# Design review: a nanobody against a bacterial 3'-5' exonuclease

The target is a 3'-5' exonuclease from Pseudomonadota, or possibly one domain of it: MNIIVLDTETQGFPLYKEPSEDPRQPHIVELAALLYDDATGELVEQLHAIVRPDGWIIPDDVAEIHGITTERAMDEGRPEAEVLAEFLALHARCSLRVAHNEDFDQRIVRIAIKRLGEGATQEERDAIADAFKSAPKYCTMKTDAKARGVKWPKLVEAYKHHTGRELEGAHSALFDARACAEVYFAMNPIAAVA

The starting binder is a 116-residue nanobody (VHH): EVQLVESGGGLVQAGGSLRLFCAASGFISSNNIGAWLRQAPGKRREWVALIDSRGLTSYADSVKDRFTISRDNAKNTVSLQMNSLKPEDTAIYFCARYLRDGDELWGQGTQVTVSS

Here is the predicted structure of the unmutated complex.
Amino acid sequence: MNIIVLDTETQGFPLYKEPSEDPRQPHIVELAALLYDDATGELVEQLHAIVRPDGWIIPDDVAEIHGITTERAMDEGRPEAEVLAEFLALHARCSLRVAHNEDFDQRIVRIAIKRLGEGATQEERDAIADAFKSAPKYCTMKTDAKARGVKWPKLVEAYKHHTGRELEGAHSALFDARACAEVYFAMNPIAAVA
Amino acid sequence: EVQLVESGGGLVQAGGSLRLFCAASGFISSNNIGAWLRQAPGKRREWVALIDSRGLTSYADSVKDRFTISRDNAKNTVSLQMNSLKPEDTAIYFCARYLRDGDELWGQGTQVTVSS
Repeated sequence: MNIIVLDTETQGFPLYKEPSEDPRQPHIVELAALLYDDATGELVEQLHAIVRPDGWIIPDDVAEIHGITTERAMDEGRPEAEVLAEFLALHARCSLRVAHNEDFDQRIVRIAIKRLGEGATQEERDAIADAFKSAPKYCTMKTDAKARGVKWPKLVEAYKHHTGRELEGAHSALFDARACAEVYFAMNPIAAVA
Repeated sequence: EVQLVESGGGLVQAGGSLRLFCAASGFISSNNIGAWLRQAPGKRREWVALIDSRGLTSYADSVKDRFTISRDNAKNTVSLQMNSLKPEDTAIYFCARYLRDGDELWGQGTQVTVSS
């Protein structure tokens, strides 16, 4: 069985009260997806990409938070449709999707699917987004909150609690996805073979 | 092939102002990022200002509050108002448009020289 651990950096927060099709919805700026064999804990495959802006820019205050400026994303980024297609192909190989605050990353991906999905028609894009929404999922934030009786722990807090180590370094999507994976496996230990 | 043509460059004293103008030689879809970049002698080309199709802007720290990028989607033009010019603003200024699907258009550049 494979699990996928997802983290995204974005142009901003979703407009939660608006439809995913609203043209004001944010774009993915960075995506990391790590495919693990859940029986062994082995990383099978990963996707890490910066998304190249296409008609939109990354606000300066948002770029200050995650370190990806429009200029950098224009230089280093890949087309959004290409990154999304690769992610969905990788996601199709998992039985469980994991993220810290999974509702956020799920909504960001569904916004992208409805805008740029390969389904061609609106009905096809809606079907892909709905299948993604209903796929099995695990939120490390909500699970940790429930297990410890705390409210909405940040990844840094959950990481320290479950691993005993301080989470230090840049908070790129790849770094955070790796940290989230460590939290998940700490909370869901791989059974030792007797 | 559509080309971008810059105008408005020249020589100006420090503290002065210039307005750069960028026009397209033909049709360009409005869904693009308009940009001004610059290259000083012996330096790499650097971003100066960006503007998306909806008018959201971003500026390099060195020009913030002195330069203003604007666009007119109906005329398909992009402008750069440069105020409080400094000798370090001396460079060749390039207009660019970042189109859909990774296509780019570039102007030939216009010289801006700021004397002390």

Positions are numbered sequentially along each chain, not by an antibody scheme. All structures and binding changes here are predictions, and none has been measured.

The site centres on a target loop running through D54, G55, W56 and I57, with helical residues D60, T70, E71 and M74 nearby. At the start, the binder's CDR2 lies along this loop and reaches D60 and T70, while I33 in CDR1 bridges the loop and M74. Framework residue W47 rests on the target's E71 and M74, and CDR3 meets its M74 and D54.

## 1. D52R

The binder's D52, in CDR2, lies against the target's W56 and I57. The calculation disfavors arginine here, and the starting sequence remains the working design. The variant has no reliably modelled binding position. A long, positive side chain may not fit where a short acid meets the loop.

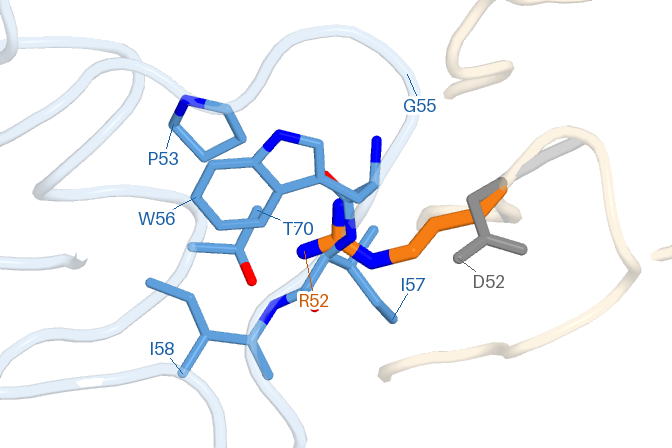
D52R overlaid on the earlier pose near target G55, W56 and I57, with the old side chain gray, the new one orange and target residues blue. Throughout, dashed lines are the polar contacts of just the one model drawn; the text follows the consensus of the predictions, so the two can differ.

## 2. E104W

E104, in the binder's CDR3, has no consistent contact with the target. Tryptophan is strongly favored by the calculation, and E104W enters the working design.

W104 rests on the target's M74, and an aromatic ring is a good partner for methionine's flexible, nonpolar side chain. Elsewhere, binder N31 gains a hydrogen bond to target D54, binder S53 bonds to the backbone of target G55, and binder D101 no longer crowds the like-charged D54. Covering M74 may help the whole interface settle.

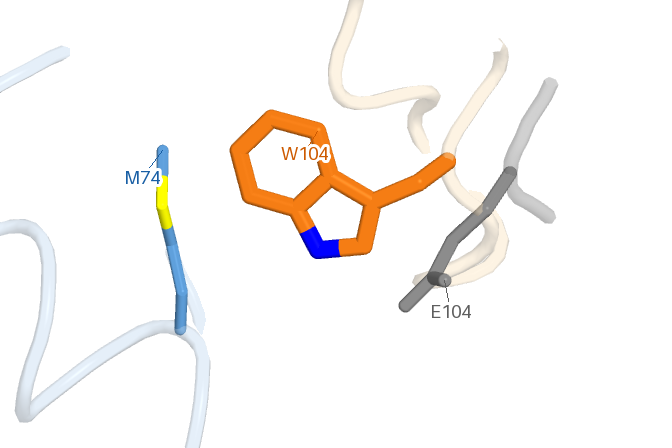
E104W beside target M74.

## 3. N31L

N31, in CDR1, now hydrogen-bonds to the target's D54. The calculation strongly disfavors leucine, so N31 stays. No dependable pose emerges. Leucine is similar in size but cannot donate a side-chain hydrogen bond, which probably leaves the carboxylate facing a nonpolar group.

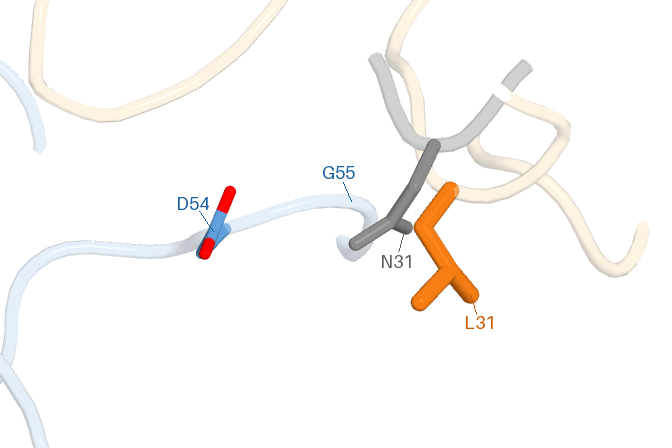
N31L with target D54 and G55.

## 4. L50D

The binder's L50, in CDR2, sits against the target's T70. Aspartate is heavily disfavored and is not kept. The model cannot place this variant with confidence. The likely cost is losing a nonpolar contact while burying a charge near the target's I57 and M74.

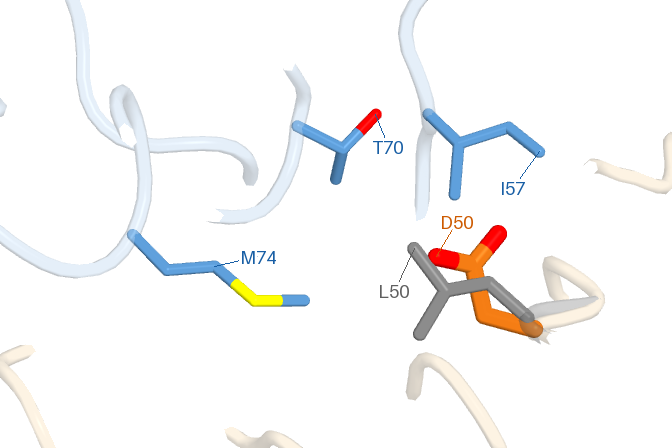
L50D overlaid on the earlier pose, with target I57, T70 and M74.

## 5. D52S

In the working design, binder D52 touches the target's W56 and I57 and also hydrogen-bonds to the I57 backbone. Serine is strongly disfavored, and D52 is retained. The pose becomes uncertain. Since a smaller residue also fares poorly, bulk alone cannot be the issue: the position seems to need aspartate's particular reach and hydrogen-bonding geometry.

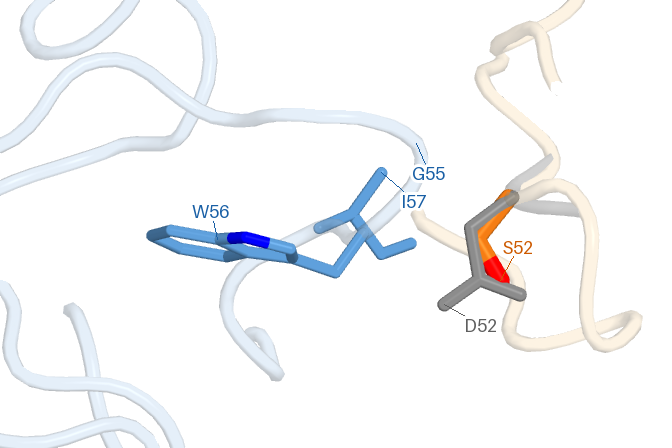
D52S overlaid on the earlier pose, with target G55, W56 and I57.

## 6. L50F/T57Y

Both mutations are in CDR2, where L50 contacts the target's T70 and T57 only grazes the target's I57. The calculation disfavors the pair by a wide margin, and neither is carried forward. No convincing complex is predicted. The added rings may crowd the interface, but their effects cannot be separated.

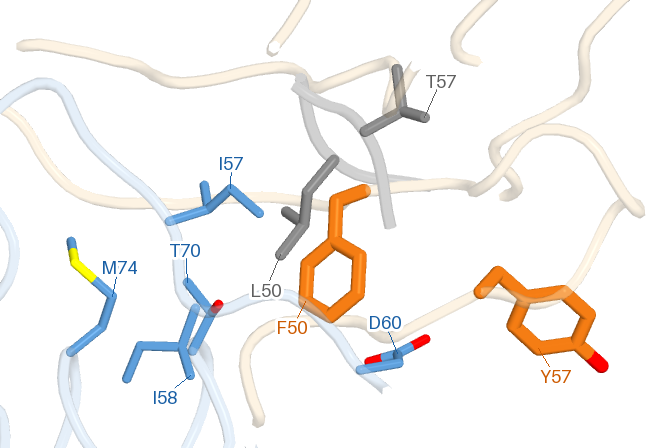
L50F/T57Y with target I57, D60, T70 and M74.

## 7. D52E/S53L

Binder D52 holds the target's W56 and I57, while its neighbor S53 hydrogen-bonds to the target's G55, partly backbone to backbone. This combination is strongly disfavored, leaving the working design unchanged. The binder has no reliable placement. Either larger side chain could disturb the close approach that backbone bonding requires.

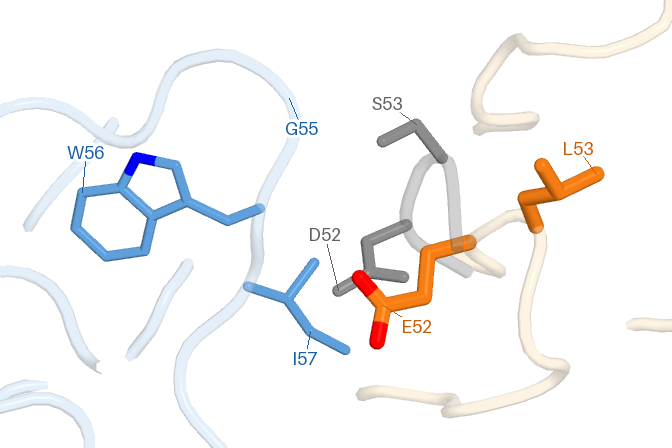
D52E/S53L with target G55, W56 and I57.

## 8. R100H

R100, in CDR3, lies against the target's D54 and forms a salt bridge with it. The calculation favors histidine, and R100H joins E104W in the working design.

H100 only brushes the target's R52 and D54, so the contacts do not explain the gain. A shorter, mostly neutral side chain may sit more easily near that positively charged arginine. The salt bridge, at least, appears dispensable.

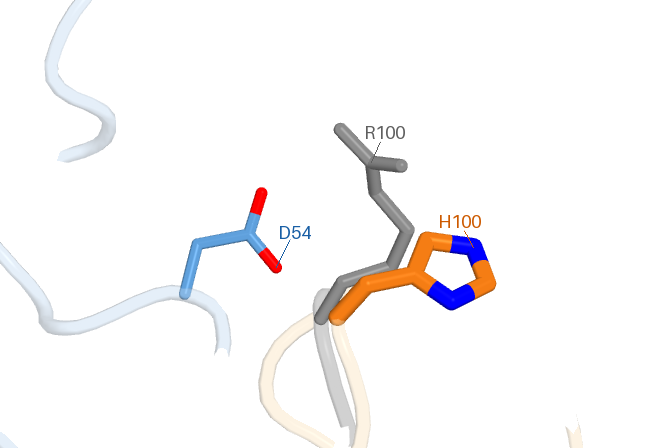
R100H beside target D54.

## 9. Y98F

The binder's Y98, in CDR3, rests against the target's R52 and M74. The calculation is essentially indifferent to phenylalanine, and the working design keeps Y98.

F98 makes the same contacts, while binder H100 now touches and hydrogen-bonds to target D54. The ring seems to do the work at position 98, with little help from the hydroxyl.

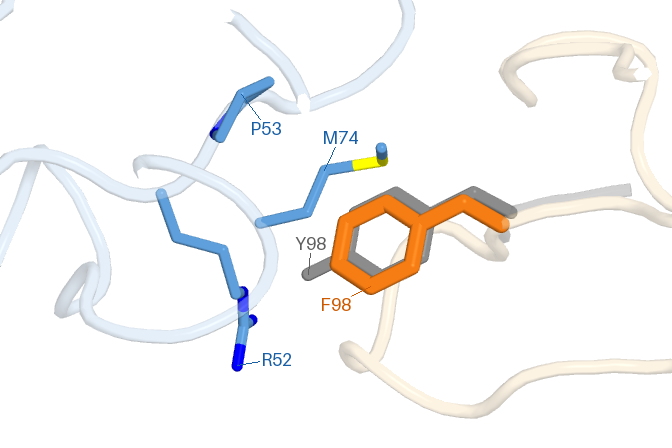
Y98F with target R52, P53 and M74.

## 10. I33P

I33, in CDR1, spans the target's G55, W56, I57 and M74. Proline is strongly disfavored, so isoleucine stays. The binder adopts a different pose, in which P33 has no lasting target contact. Proline probably removes the nonpolar bridge between loop and helix, and may also distort the binder's backbone.

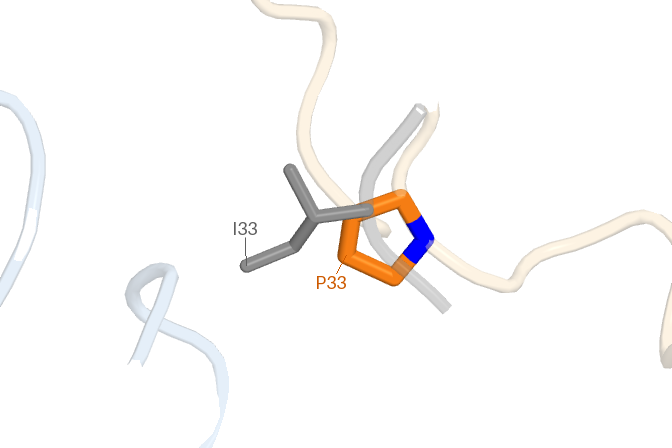
I33P with the old binder overlaid on the new pose, and no target residue close enough to be drawn.

## 11. N31Y/D52R

Binder N31 hydrogen-bonds to target D54, and binder D52 engages target W56 and I57. The calculation heavily disfavors replacing them together, and both are retained. No trustworthy pose results. D52R was already disfavored alone in the starting design, so this variant says little about tyrosine at 31.

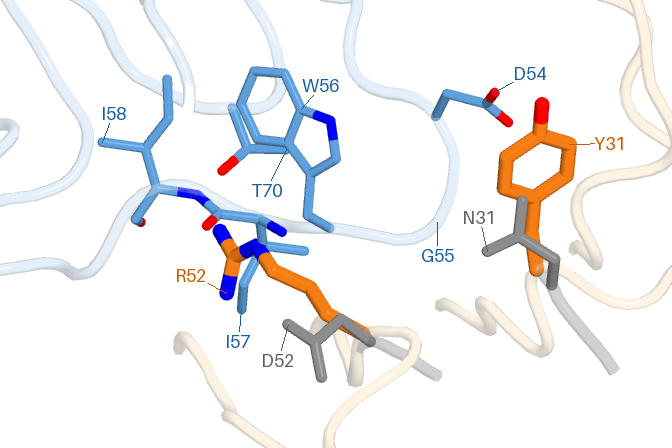
N31Y/D52R overlaid on the earlier pose, with target D54, G55, W56 and I57.

## 12. D101W

D101, in CDR3, makes only glancing contact with the target's R52. Tryptophan is strongly disfavored and is dropped. The predicted placement becomes unreliable, which so faint an original contact does not explain. The aspartate may support the shape of CDR3, or the ring may lack room.

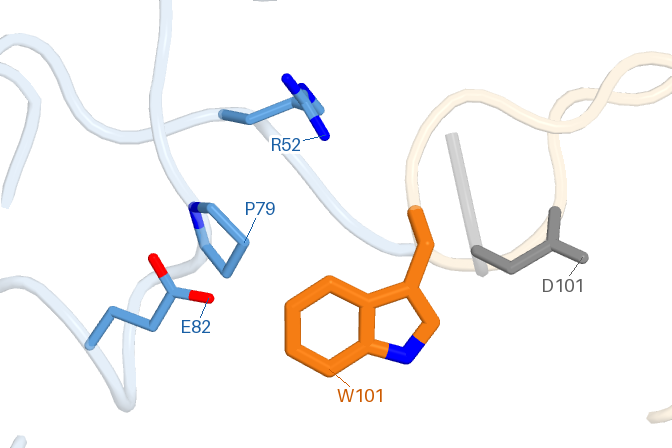
D101W with target R52, P79 and E82.

## 13. D52E

This mutation lengthens the binder acid that touches target W56 and I57 and bonds to the I57 backbone. The calculation strongly disfavors it, and D52 stays.

The pose shifts, and E52 keeps only the W56 contact. Binder I33 loses its own contact with W56, and binder S53 loses its hydrogen bonds to target G55. With arginine, serine and glutamate all disfavored, the likely requirement is a carboxylate at precisely aspartate's length. D52E could also account for variant 7 without any contribution from S53L.

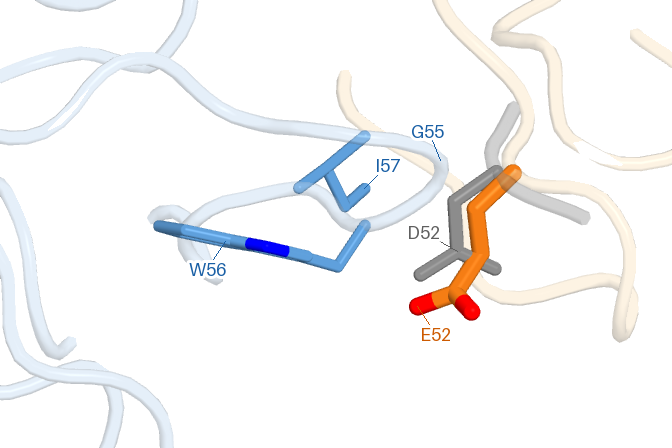
D52E with target G55, W56 and I57.

## 14. Y98M

The ring of binder Y98 lies against the target's R52 and M74. Methionine is disfavored by a large margin and is not adopted. The model finds no dependable pose. Given that phenylalanine is tolerated, the position appears to need a flat aromatic surface, which a flexible nonpolar chain cannot supply.

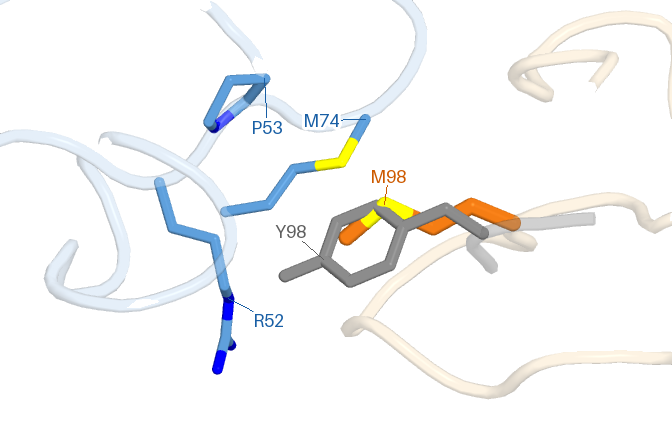
Y98M with target R52, P53 and M74.

## 15. S53T/Y98F

Binder S53 hydrogen-bonds to the backbone of target G55, and binder Y98 contacts target R52 and M74. The pair is favored by the calculation, and both mutations enter the working design.

T53 keeps the hydrogen bonds and also nestles against G55, while F98 preserves the ring's contacts. Binder R54 now lies near target R24, a like-charge pairing that does not cancel the gain. Because Y98F alone made little difference, threonine's added methyl group is the likelier cause, although S53T is not tested by itself.

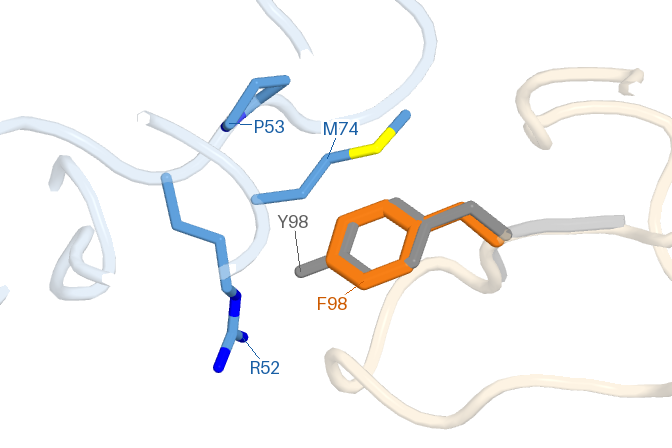
Y98F with target R52, P53 and M74.

## What this target wants from a binder

The best design overall carries S53T/Y98F/R100H/E104W. It is strongly favored over the start, and its predicted interface is confident.

Its sequence is: EVQLVESGGGLVQAGGSLRLFCAASGFISSNNIGAWLRQAPGKRREWVALIDTRGLTSYADSVKDRFTISRDNAKNTVSLQMNSLKPEDTAIYFCARFLHDGDWLWGQGTQVTVSS

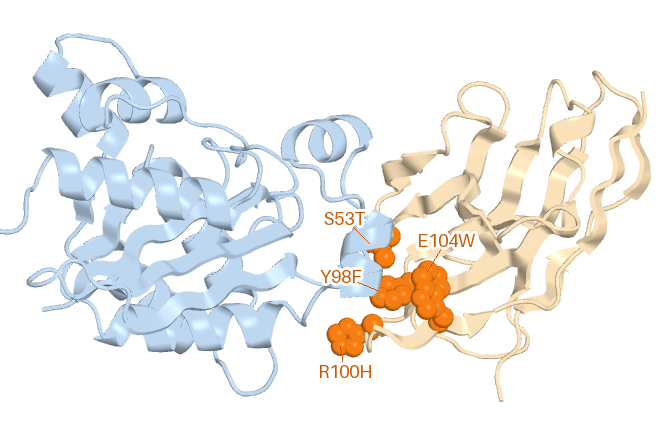
The final complex, with the target pale blue, the binder pale orange and side chains that differ from the start as orange spheres.

The predictions favor a precise polar fit to the target's D54–I57 loop. On the binder, that means aspartate at 52 for the I57 backbone, a small residue such as threonine at 53 against G55, and asparagine at 31 for D54. Histidine at 100, which also bonds to D54 in the final model, is preferred to arginine.

They also favor nonpolar cover around the target's M74, supplied by binder I33, L50, an aromatic ring at 98 and tryptophan at 104, the largest single gain. Binder W47, L56 and S58 extend the interface to target E71, P59 and D60 respectively, but their alternatives are untested.

The changes to avoid, as modelled, are longer or shorter replacements for binder D52, leucine at 31, proline at 33, an acid at 50, methionine at 98 and paired aromatics at 50 and 57. Spare positions need individual judgment: tryptophan is favored at 104, where it reaches the target's M74, and strongly disfavored at 101.